A phenylalanine on a β-strand, neighboured by loops rich in polar and small residues, is the landmark of this binding site. The target is an SGNH/GDSL hydrolase family protein from Mucilaginibacter antarcticus, and the binder is a nanobody. Every structure and outcome described here is computed, and none comes from a binding experiment.

Target sequence: MDPAPSVPIGVKETSTIVILGSSTAQGFGASSPDSSWAKKLEVFMNKKSKSNFVNLAYGGFTTYHVLPSGCTAPEKIQPDTARNITKALSYKPTLVIISLPNNDVANNYTNKEIVENFGKLTHILDSSKIQYIVFSTQPRDFTTLEQRRQITTLNDTLKAVYGYHFNDFLAALSDTDYFIKPEVAYGDAVHINNAGHTIIFNAISKHALLTNSCKCSVSN

Starting nanobody: EVQLLESGGGLVQPGGSLRLSCAASGRIDSKYAVAWFRQAPGKERELVSEIAVSGRINYADSVKGRFTISRDNSKNTLYLQMNSLKPEDTAVYYCNATLADSPSAEGYWGQGTLVTVSS

A model of the two together, with the target as the first chain:
Amino acid sequence: MDPAPSVPIGVKETSTIVILGSSTAQGFGASSPDSSWAKKLEVFMNKKSKSNFVNLAYGGFTTYHVLPSGCTAPEKIQPDTARNITKALSYKPTLVIISLPNNDVANNYTNKEIVENFGKLTHILDSSKIQYIVFSTQPRDFTTLEQRRQITTLNDTLKAVYGYHFNDFLAALSDTDYFIKPEVAYGDAVHINNAGHTIIFNAISKHALLTNSCKCSVSN
Amino acid sequence: EVQLLESGGGLVQPGGSLRLSCAASGRIDSKYAVAWFRQAPGKERELVSEIAVSGRINYADSVKGRFTISRDNSKNTLYLQMNSLKPEDTAVYYCNATLADSPSAEGYWGQGTLVTVSS
Repeated sequence: MDPAPSVPIGVKETSTIVILGSSTAQGFGASSPDSSWAKKLEVFMNKKSKSNFVNLAYGGFTTYHVLPSGCTAPEKIQPDTARNITKALSYKPTLVIISLPNNDVANNYTNKEIVENFGKLTHILDSSKIQYIVFSTQPRDFTTLEQRRQITTLNDTLKAVYGYHFNDFLAALSDTDYFIKPEVAYGDAVHINNAGHTIIFNAISKHALLTNSCKCSVSN
Repeated sequence: EVQLLESGGGLVQPGGSLRLSCAASGRIDSKYAVAWFRQAPGKERELVSEIAVSGRINYADSVKGRFTISRDNSKNTLYLQMNSLKPEDTAVYYCNATLADSPSAEGYWGQGTLVTVSS
């Protein structure tokens, strides 16, 4: 039985964390960069050990934008070779955070195709032995109840598929009839404010995969 | 396509009142969330008040009880009544109308109207 290699005495491995995402992961809705959940997480992680953050999030991104380079997507959307999973892997990350799929729902993609795209991303990460966290998303004030509810049914599906990889915060941001809670609303019917970013940060900062990141031994 | 034009800004003493208007060139119906934002010098734009798609009205804590948002759909106009003005209310005020249904979100911003509260 072969135990995992121990870390050398006096050397601490540097974490490289890559974020794939859309406008909220880019920091939109926060009053300053320091108020965004991603920057809050970077500061928090660096209090404990050196953590290099690479944020590839870009406004408007769907799961199709972050598919591997060379993948075809339906319609006019192509993977963004500067900000997709292929680019993320080039940083040799210890963790990838995937913060989507709000814009997928806004593009009227089905839950089936969205979950399939997540599967393509996570299959690559599994094959590469790279840890990942899949984020839930925020509510969005679509005019129809059907689209607002789709955010929740998609969240339930991703939670069921990804288990301990999943970081769940949707309910904390949601109001009656699946609208954005007033206290977290940026005010544009789409994005969340500082309080909303803080809720996301609080959820990820307590996630087991981050709090247990240095436990590499598998020997019993 | 909708154009938004704010008016009613100006210089006012602390404790004074102003009423801002935002005229829309095209139809803004109840499917649009409508809002007033403001941006003080050196600060990021912040929400002042909104009328959400649900019909719920929300106010920033700093303006509750002093400001009142309203809309007149027959005139395609959004209003902000500002009472008991304070120096901290000094900013450029923008109206916004957004339909969140599409991926690009069909959103419109006015050019802003300056409110200065100074003794």

Numbering runs sequentially along each chain, not by an antibody scheme. The nanobody's CDR2 loop covers that phenylalanine, target Phe179, while CDR3 hydrogen-bonds to target Arg140 and Thr143. Framework residues Phe37 and Leu47 rest against target Tyr186 and Gly187. Every mutation is in the nanobody, made on the best design so far, the incumbent, and judged against it.

## Mutant 1: Arg56Leu

Arg56Leu in CDR2 is expected to reduce affinity sharply. The arginine forms a salt bridge with target Asp175 and lies against Pro182, whereas the mutant cannot be placed reliably on the target. Leucine has no charge, so losing the ion pair is a likely cause.

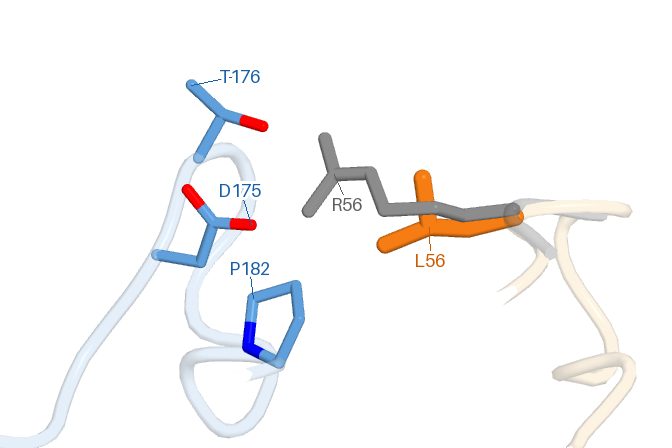
Arg56Leu laid onto the incumbent's pose, with the old side chain gray, the new one orange, and target Asp175, Thr176 and Pro182 blue. The close-ups each come from a single predicted structure, whose polar contacts are dashed; the text counts only contacts that most of the models share.

## Mutant 2: Ser102Ile

With Ser102Ile in CDR3, the nanobody is expected to be a much weaker binder. The serine's backbone hydrogen-bonds to target Arg140, and the mutant yields no trustworthy binding geometry. Isoleucine branches at its β-carbon, right beside the backbone, which may disfavor the shape this loop needs.

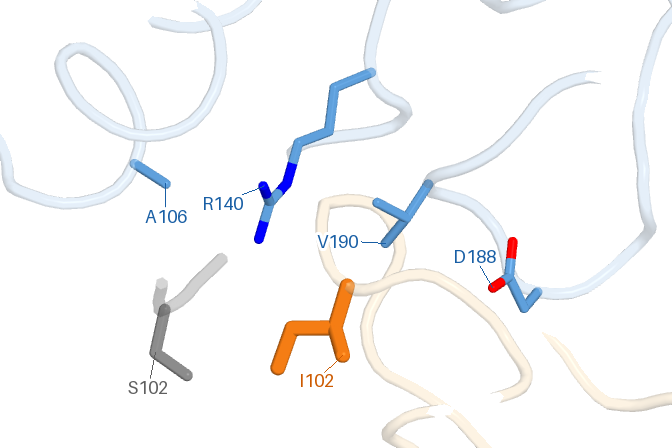
Ser102Ile laid onto the incumbent's pose, near target Ala106, Arg140, Asp188 and Val190.

## Mutant 3: Val53Lys

Val53Lys in CDR2 is expected to hurt badly. Valine nestles against target Thr143 and Phe179; with lysine, the arrangement of the complex becomes uncertain. A long, charged side chain probably suits this spot less than a compact, nonpolar one.

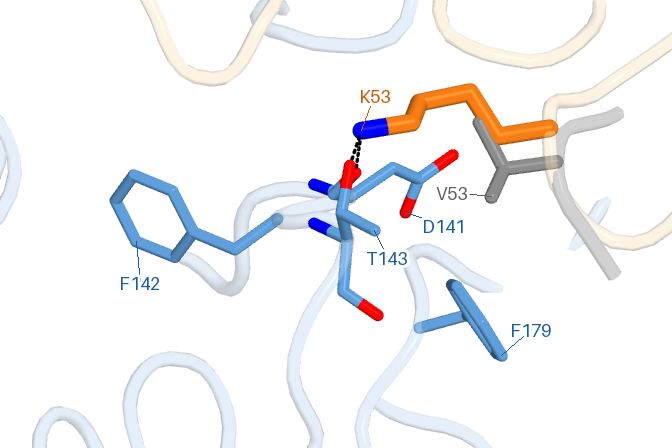
Val53Lys beside target Asp141, Phe142, Thr143 and Phe179.

## Mutant 4: Glu50His

Glu50His in CDR2 is expected to enhance affinity. Glutamate only grazes target Ala185 and Gly187, while histidine settles against Gly187. Elsewhere, nanobody Arg56 gains a hydrogen bond to target Thr176, and nanobody Asn58 loses one to the backbone of target Pro182. Closer packing may explain the gain, as may removing a negative charge near the loop bearing target Asp188. This mutant becomes the incumbent.

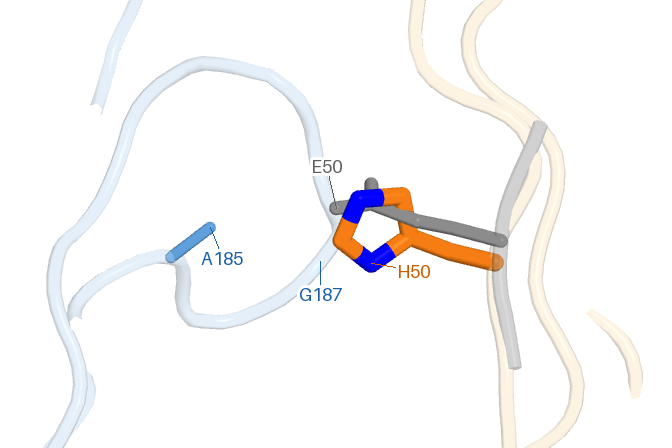
Glu50His with target Ala185 and Gly187.

## Mutant 5: Ala100Pro

Ala100Pro in CDR3 is expected to help. Both residues hydrogen-bond through their backbone to target Arg140 and touch Asp141 and Ala189, and nanobody Arg56 loses its new bond to target Thr176. The contacts therefore do not explain the gain. Proline's ring restricts backbone rotation, so it may hold the loop in its bound shape. Pro100 joins His50 in the incumbent.

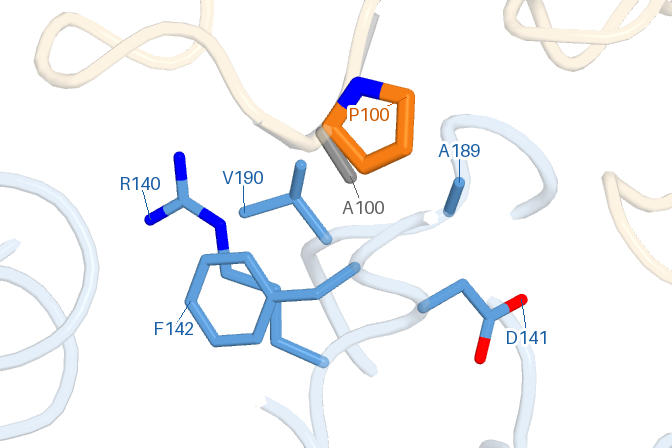
Ala100Pro among target Arg140, Asp141, Phe142, Ala189 and Val190.

## Mutant 6: Ser54Tyr

The CDR2 mutant Ser54Tyr is expected to be a weaker binder. Serine and tyrosine both lean on target Phe179, so the added ring finds no new partner. Its bulk may simply be awkward here.

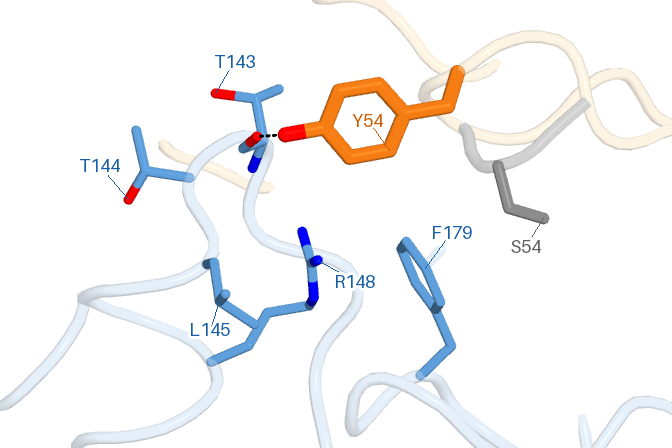
Ser54Tyr near target Thr143, Arg148 and Phe179.

## Mutant 7: Pro103Gln

Pro103Gln in CDR3 is expected to reduce affinity. Proline sits against Ala106 and Asn107 on a target helix. Glutamine keeps the Asn107 contact and adds a hydrogen bond to it, but leaves Ala106. The new bond apparently does not repay the loss of proline's fit or rigidity.

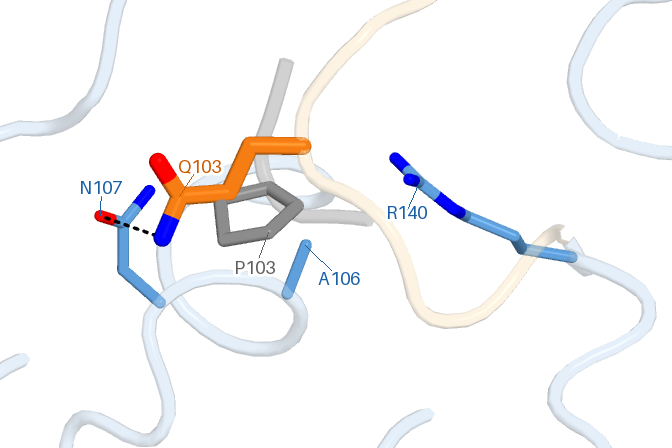
Pro103Gln with target Ala106, Asn107 and Arg140.

## Mutant 8: Pro103Arg

At the same position, Pro103Arg is expected to hurt. Arginine touches target Asn107 but not Ala106. Two long, flexible replacements now lose the same contact, suggesting that the compact ring matches this helix better.

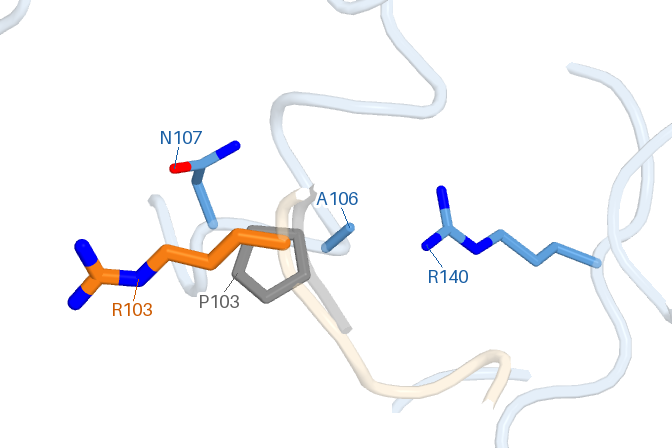
Pro103Arg beside target Ala106, Asn107 and Arg140.

## Mutant 9: Val53Tyr

Val53Tyr is expected to give a weaker binder. In the current incumbent, valine contacts only target Thr143. Tyrosine keeps that contact, hydrogen-bonds to the Thr143 backbone and reaches Phe179. These richer contacts do not explain the result, although both tyrosine and lysine fit the idea that this position prefers a small side chain.

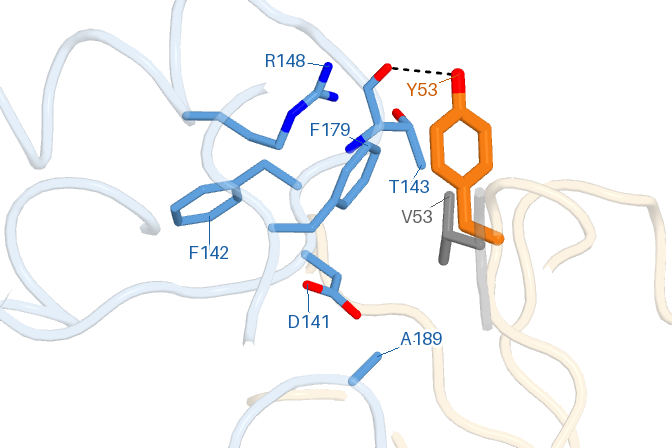
Val53Tyr among target Asp141, Thr143, Arg148 and Phe179.

## Mutant 10: Pro100Phe

Pro100Phe is expected to reduce affinity greatly. Proline fits against target Asp141 and Ala189 while its backbone bonds to Arg140; with phenylalanine, no dependable model of the complex emerges. Since alanine and proline are both accommodated, the aromatic ring is probably too large.

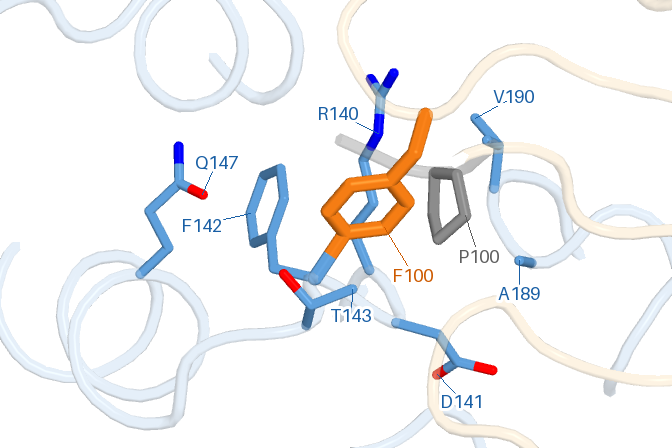
Pro100Phe with target Arg140, Asp141, Phe142 and Ala189.

## Mutant 11: Asn58His

Asn58His in CDR2 is expected to make little difference. Asparagine rests on target Pro182, which histidine only brushes, so close packing here seems dispensable. The incumbent keeps Asn58.

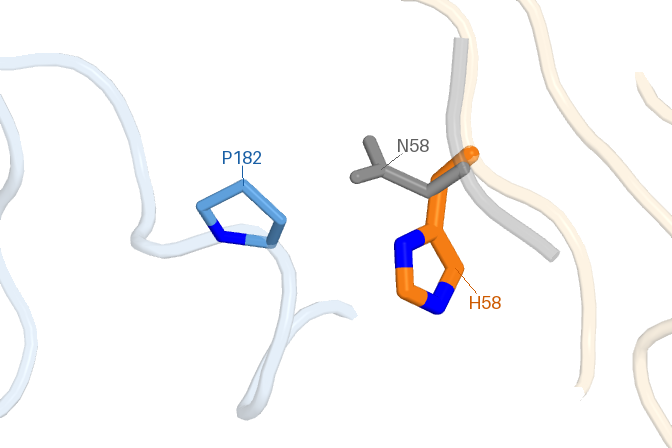
Asn58His next to target Pro182.

## Mutant 12: Ala105Ile

Ala105Ile in CDR3 is expected to leave affinity about the same. Alanine touches target Val190, whereas isoleucine reaches Phe28, Gly59, Gly60 and His191. Meanwhile, nanobody Pro103 loses contact with target Ala106. The gains and losses may cancel, and the mutation is not kept.

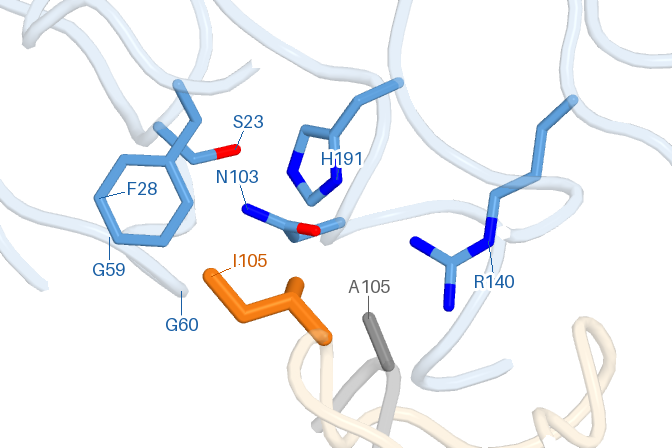
Ala105Ile near target Phe28, Gly59, Gly60 and His191.

## Mutant 13: Ser102Thr

Ser102Thr is expected to hurt severely. The backbone hydrogen bond to target Arg140 survives, but nanobody Pro103 comes away from target Ala106, a modest change for so large an effect. Threonine shares isoleucine's β-branch, which again suggests strain in the loop.

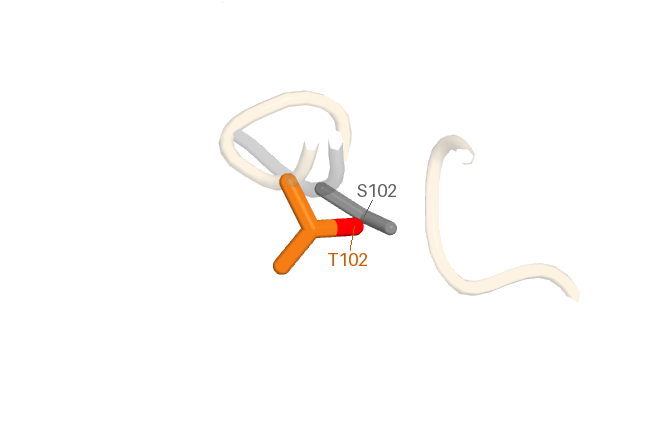
Ser102Thr, with no target residue close enough to be drawn.

## Mutant 14: Ser102Glu

With Ser102Glu, affinity is expected to stay roughly level. Glutamate preserves the backbone bond to target Arg140 and adds no contact. It is larger than serine but unbranched at the β-carbon, so branching, more than size, seems to be the trouble with isoleucine and threonine. Ser102 stays.

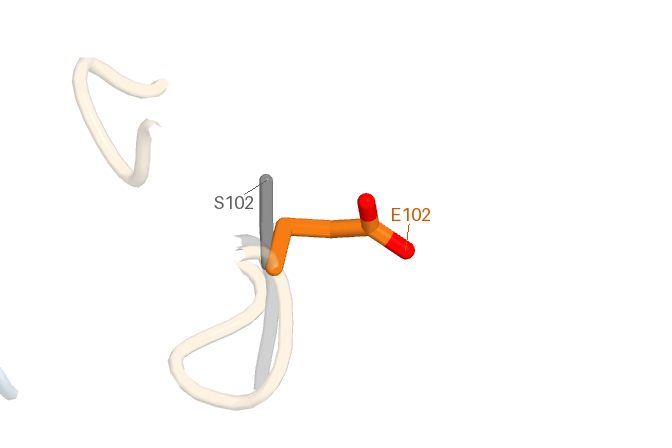
Ser102Glu, with no target residue within drawing range.

## Mutant 15: Ala33Pro

The CDR1 mutant Ala33Pro is expected to be a far weaker binder. Either residue touches target Ala189, but two other contacts vanish: nanobody Lys31 with target Thr143, and nanobody His50 with target Gly187. Proline lacks a backbone NH and may distort the local fold, displacing its neighbours.

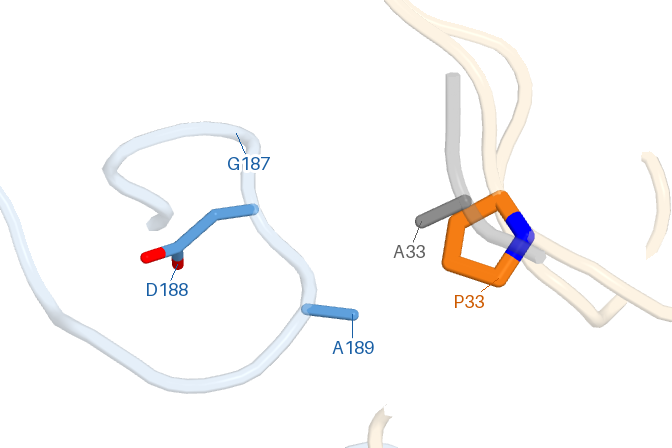
Ala33Pro beside target Gly187, Asp188 and Ala189.

## Mutant 16: Asn58Trp

Asn58Trp is expected to reduce affinity. Tryptophan lies against target Pro182 as asparagine does, but nanobody His50 loses its contact with target Gly187. Given that histidine is tolerated at position 58, the larger indole may shift the surrounding interface.

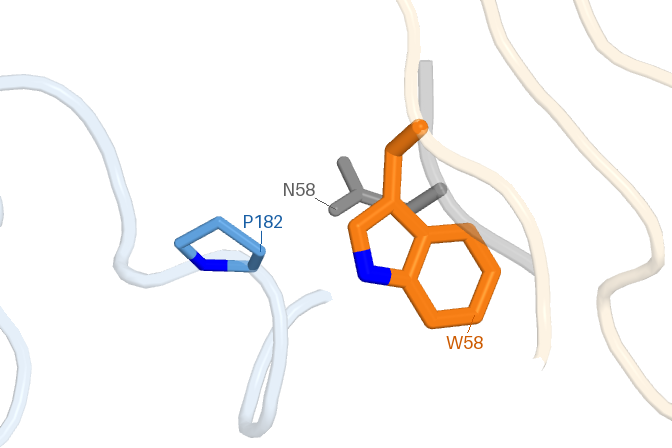
Asn58Trp with target Pro182.

## Mutant 17: Ala52Tyr

With Ala52Tyr in CDR2, the nanobody is expected to be a stronger binder. Alanine scarcely reaches target Asp141. Tyrosine presses against Asp141 and Phe179 and hydrogen-bonds to the backbone of Ile180, while nanobody Val53 regains contact with target Phe179. The ring appears to fill unused space, with its hydroxyl anchoring it to the target strand. Tyr52 enters the incumbent.

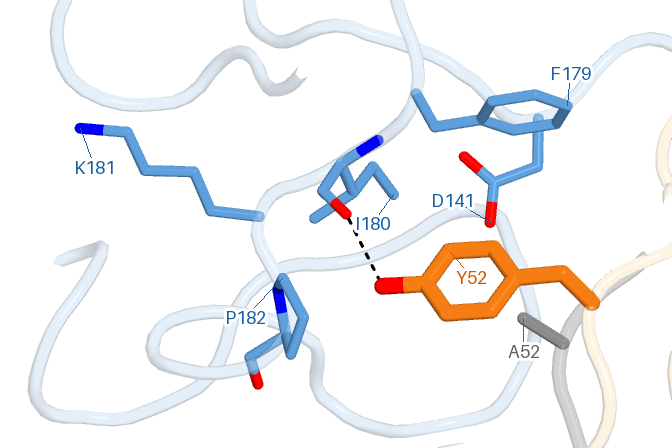
Ala52Tyr among target Asp141, Phe179, Ile180, Lys181 and Pro182.

## Mutant 18: Ser54Leu

Ser54Leu is expected to hurt. Serine sits against target Phe179, whereas leucine only skims Thr143, Arg148 and Phe179. Nanobody Arg56 picks up a contact with target Phe179, apparently without making up the difference. As with Ser54Tyr, a larger side chain seems to fit less well.

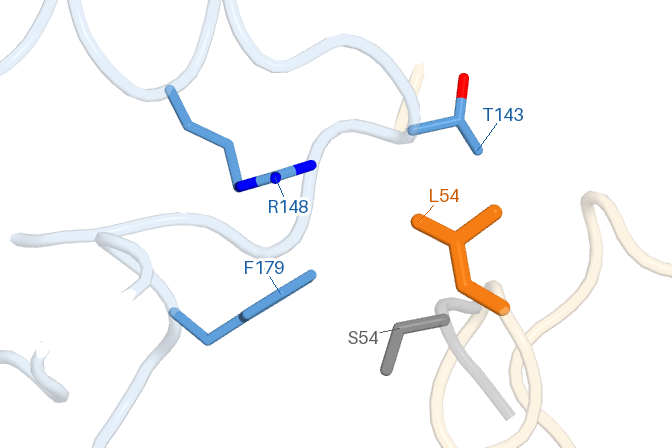
Ser54Leu near target Thr143, Arg148 and Phe179.

## The final design and what the target wants

The best design carries Glu50His, Ala52Tyr and Ala100Pro. It is expected to be a much stronger binder than the starting nanobody, and its interface is modelled with confidence.

Final nanobody: EVQLLESGGGLVQPGGSLRLSCAASGRIDSKYAVAWFRQAPGKERELVSHIYVSGRINYADSVKGRFTISRDNSKNTLYLQMNSLKPEDTAVYYCNATLPDSPSAEGYWGQGTLVTVSS

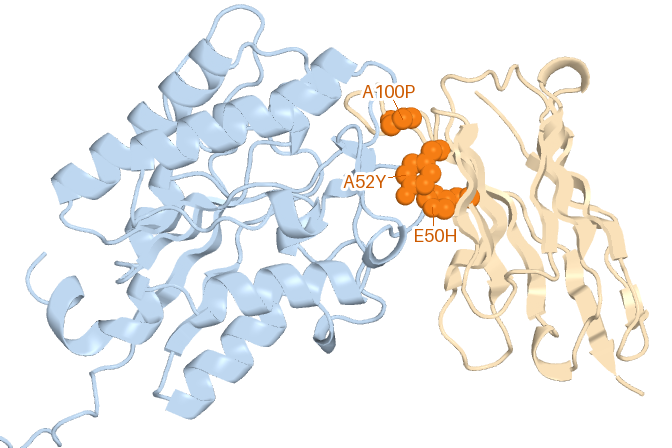
The whole final complex, with the target pale blue, the nanobody pale orange and the side chains that differ from the start as orange spheres.

Around target Phe179, the predictions favor a tyrosine at nanobody position 52 that can both pack and hydrogen-bond, accompanied by compact Val53 and Ser54. They also favor Arg56, paired with target Asp175, and histidine over glutamate at position 50, although its contact with target Gly187 is not evident in the final model. Framework Phe37 and Leu47 continue to cover that target loop, but are untested.

In CDR3, the predictions favor residues that seem to support the loop's shape: Pro100 and a residue without a β-branch at 102, both offering their backbone to target Arg140, and Pro103 against target Ala106 and Asn107. Nanobody Asp101, also untested, hydrogen-bonds to target Thr143. Positions 58 and 105 accept some change without predicted benefit.

The predictions argue against losing the charge at nanobody position 56, adding bulk at 53, 54 or 100, and placing tryptophan at 58, proline at 33 or a long, flexible chain at 103. On this target they favor a side chain that fits the available space and suits the backbone over one that merely adds contacts.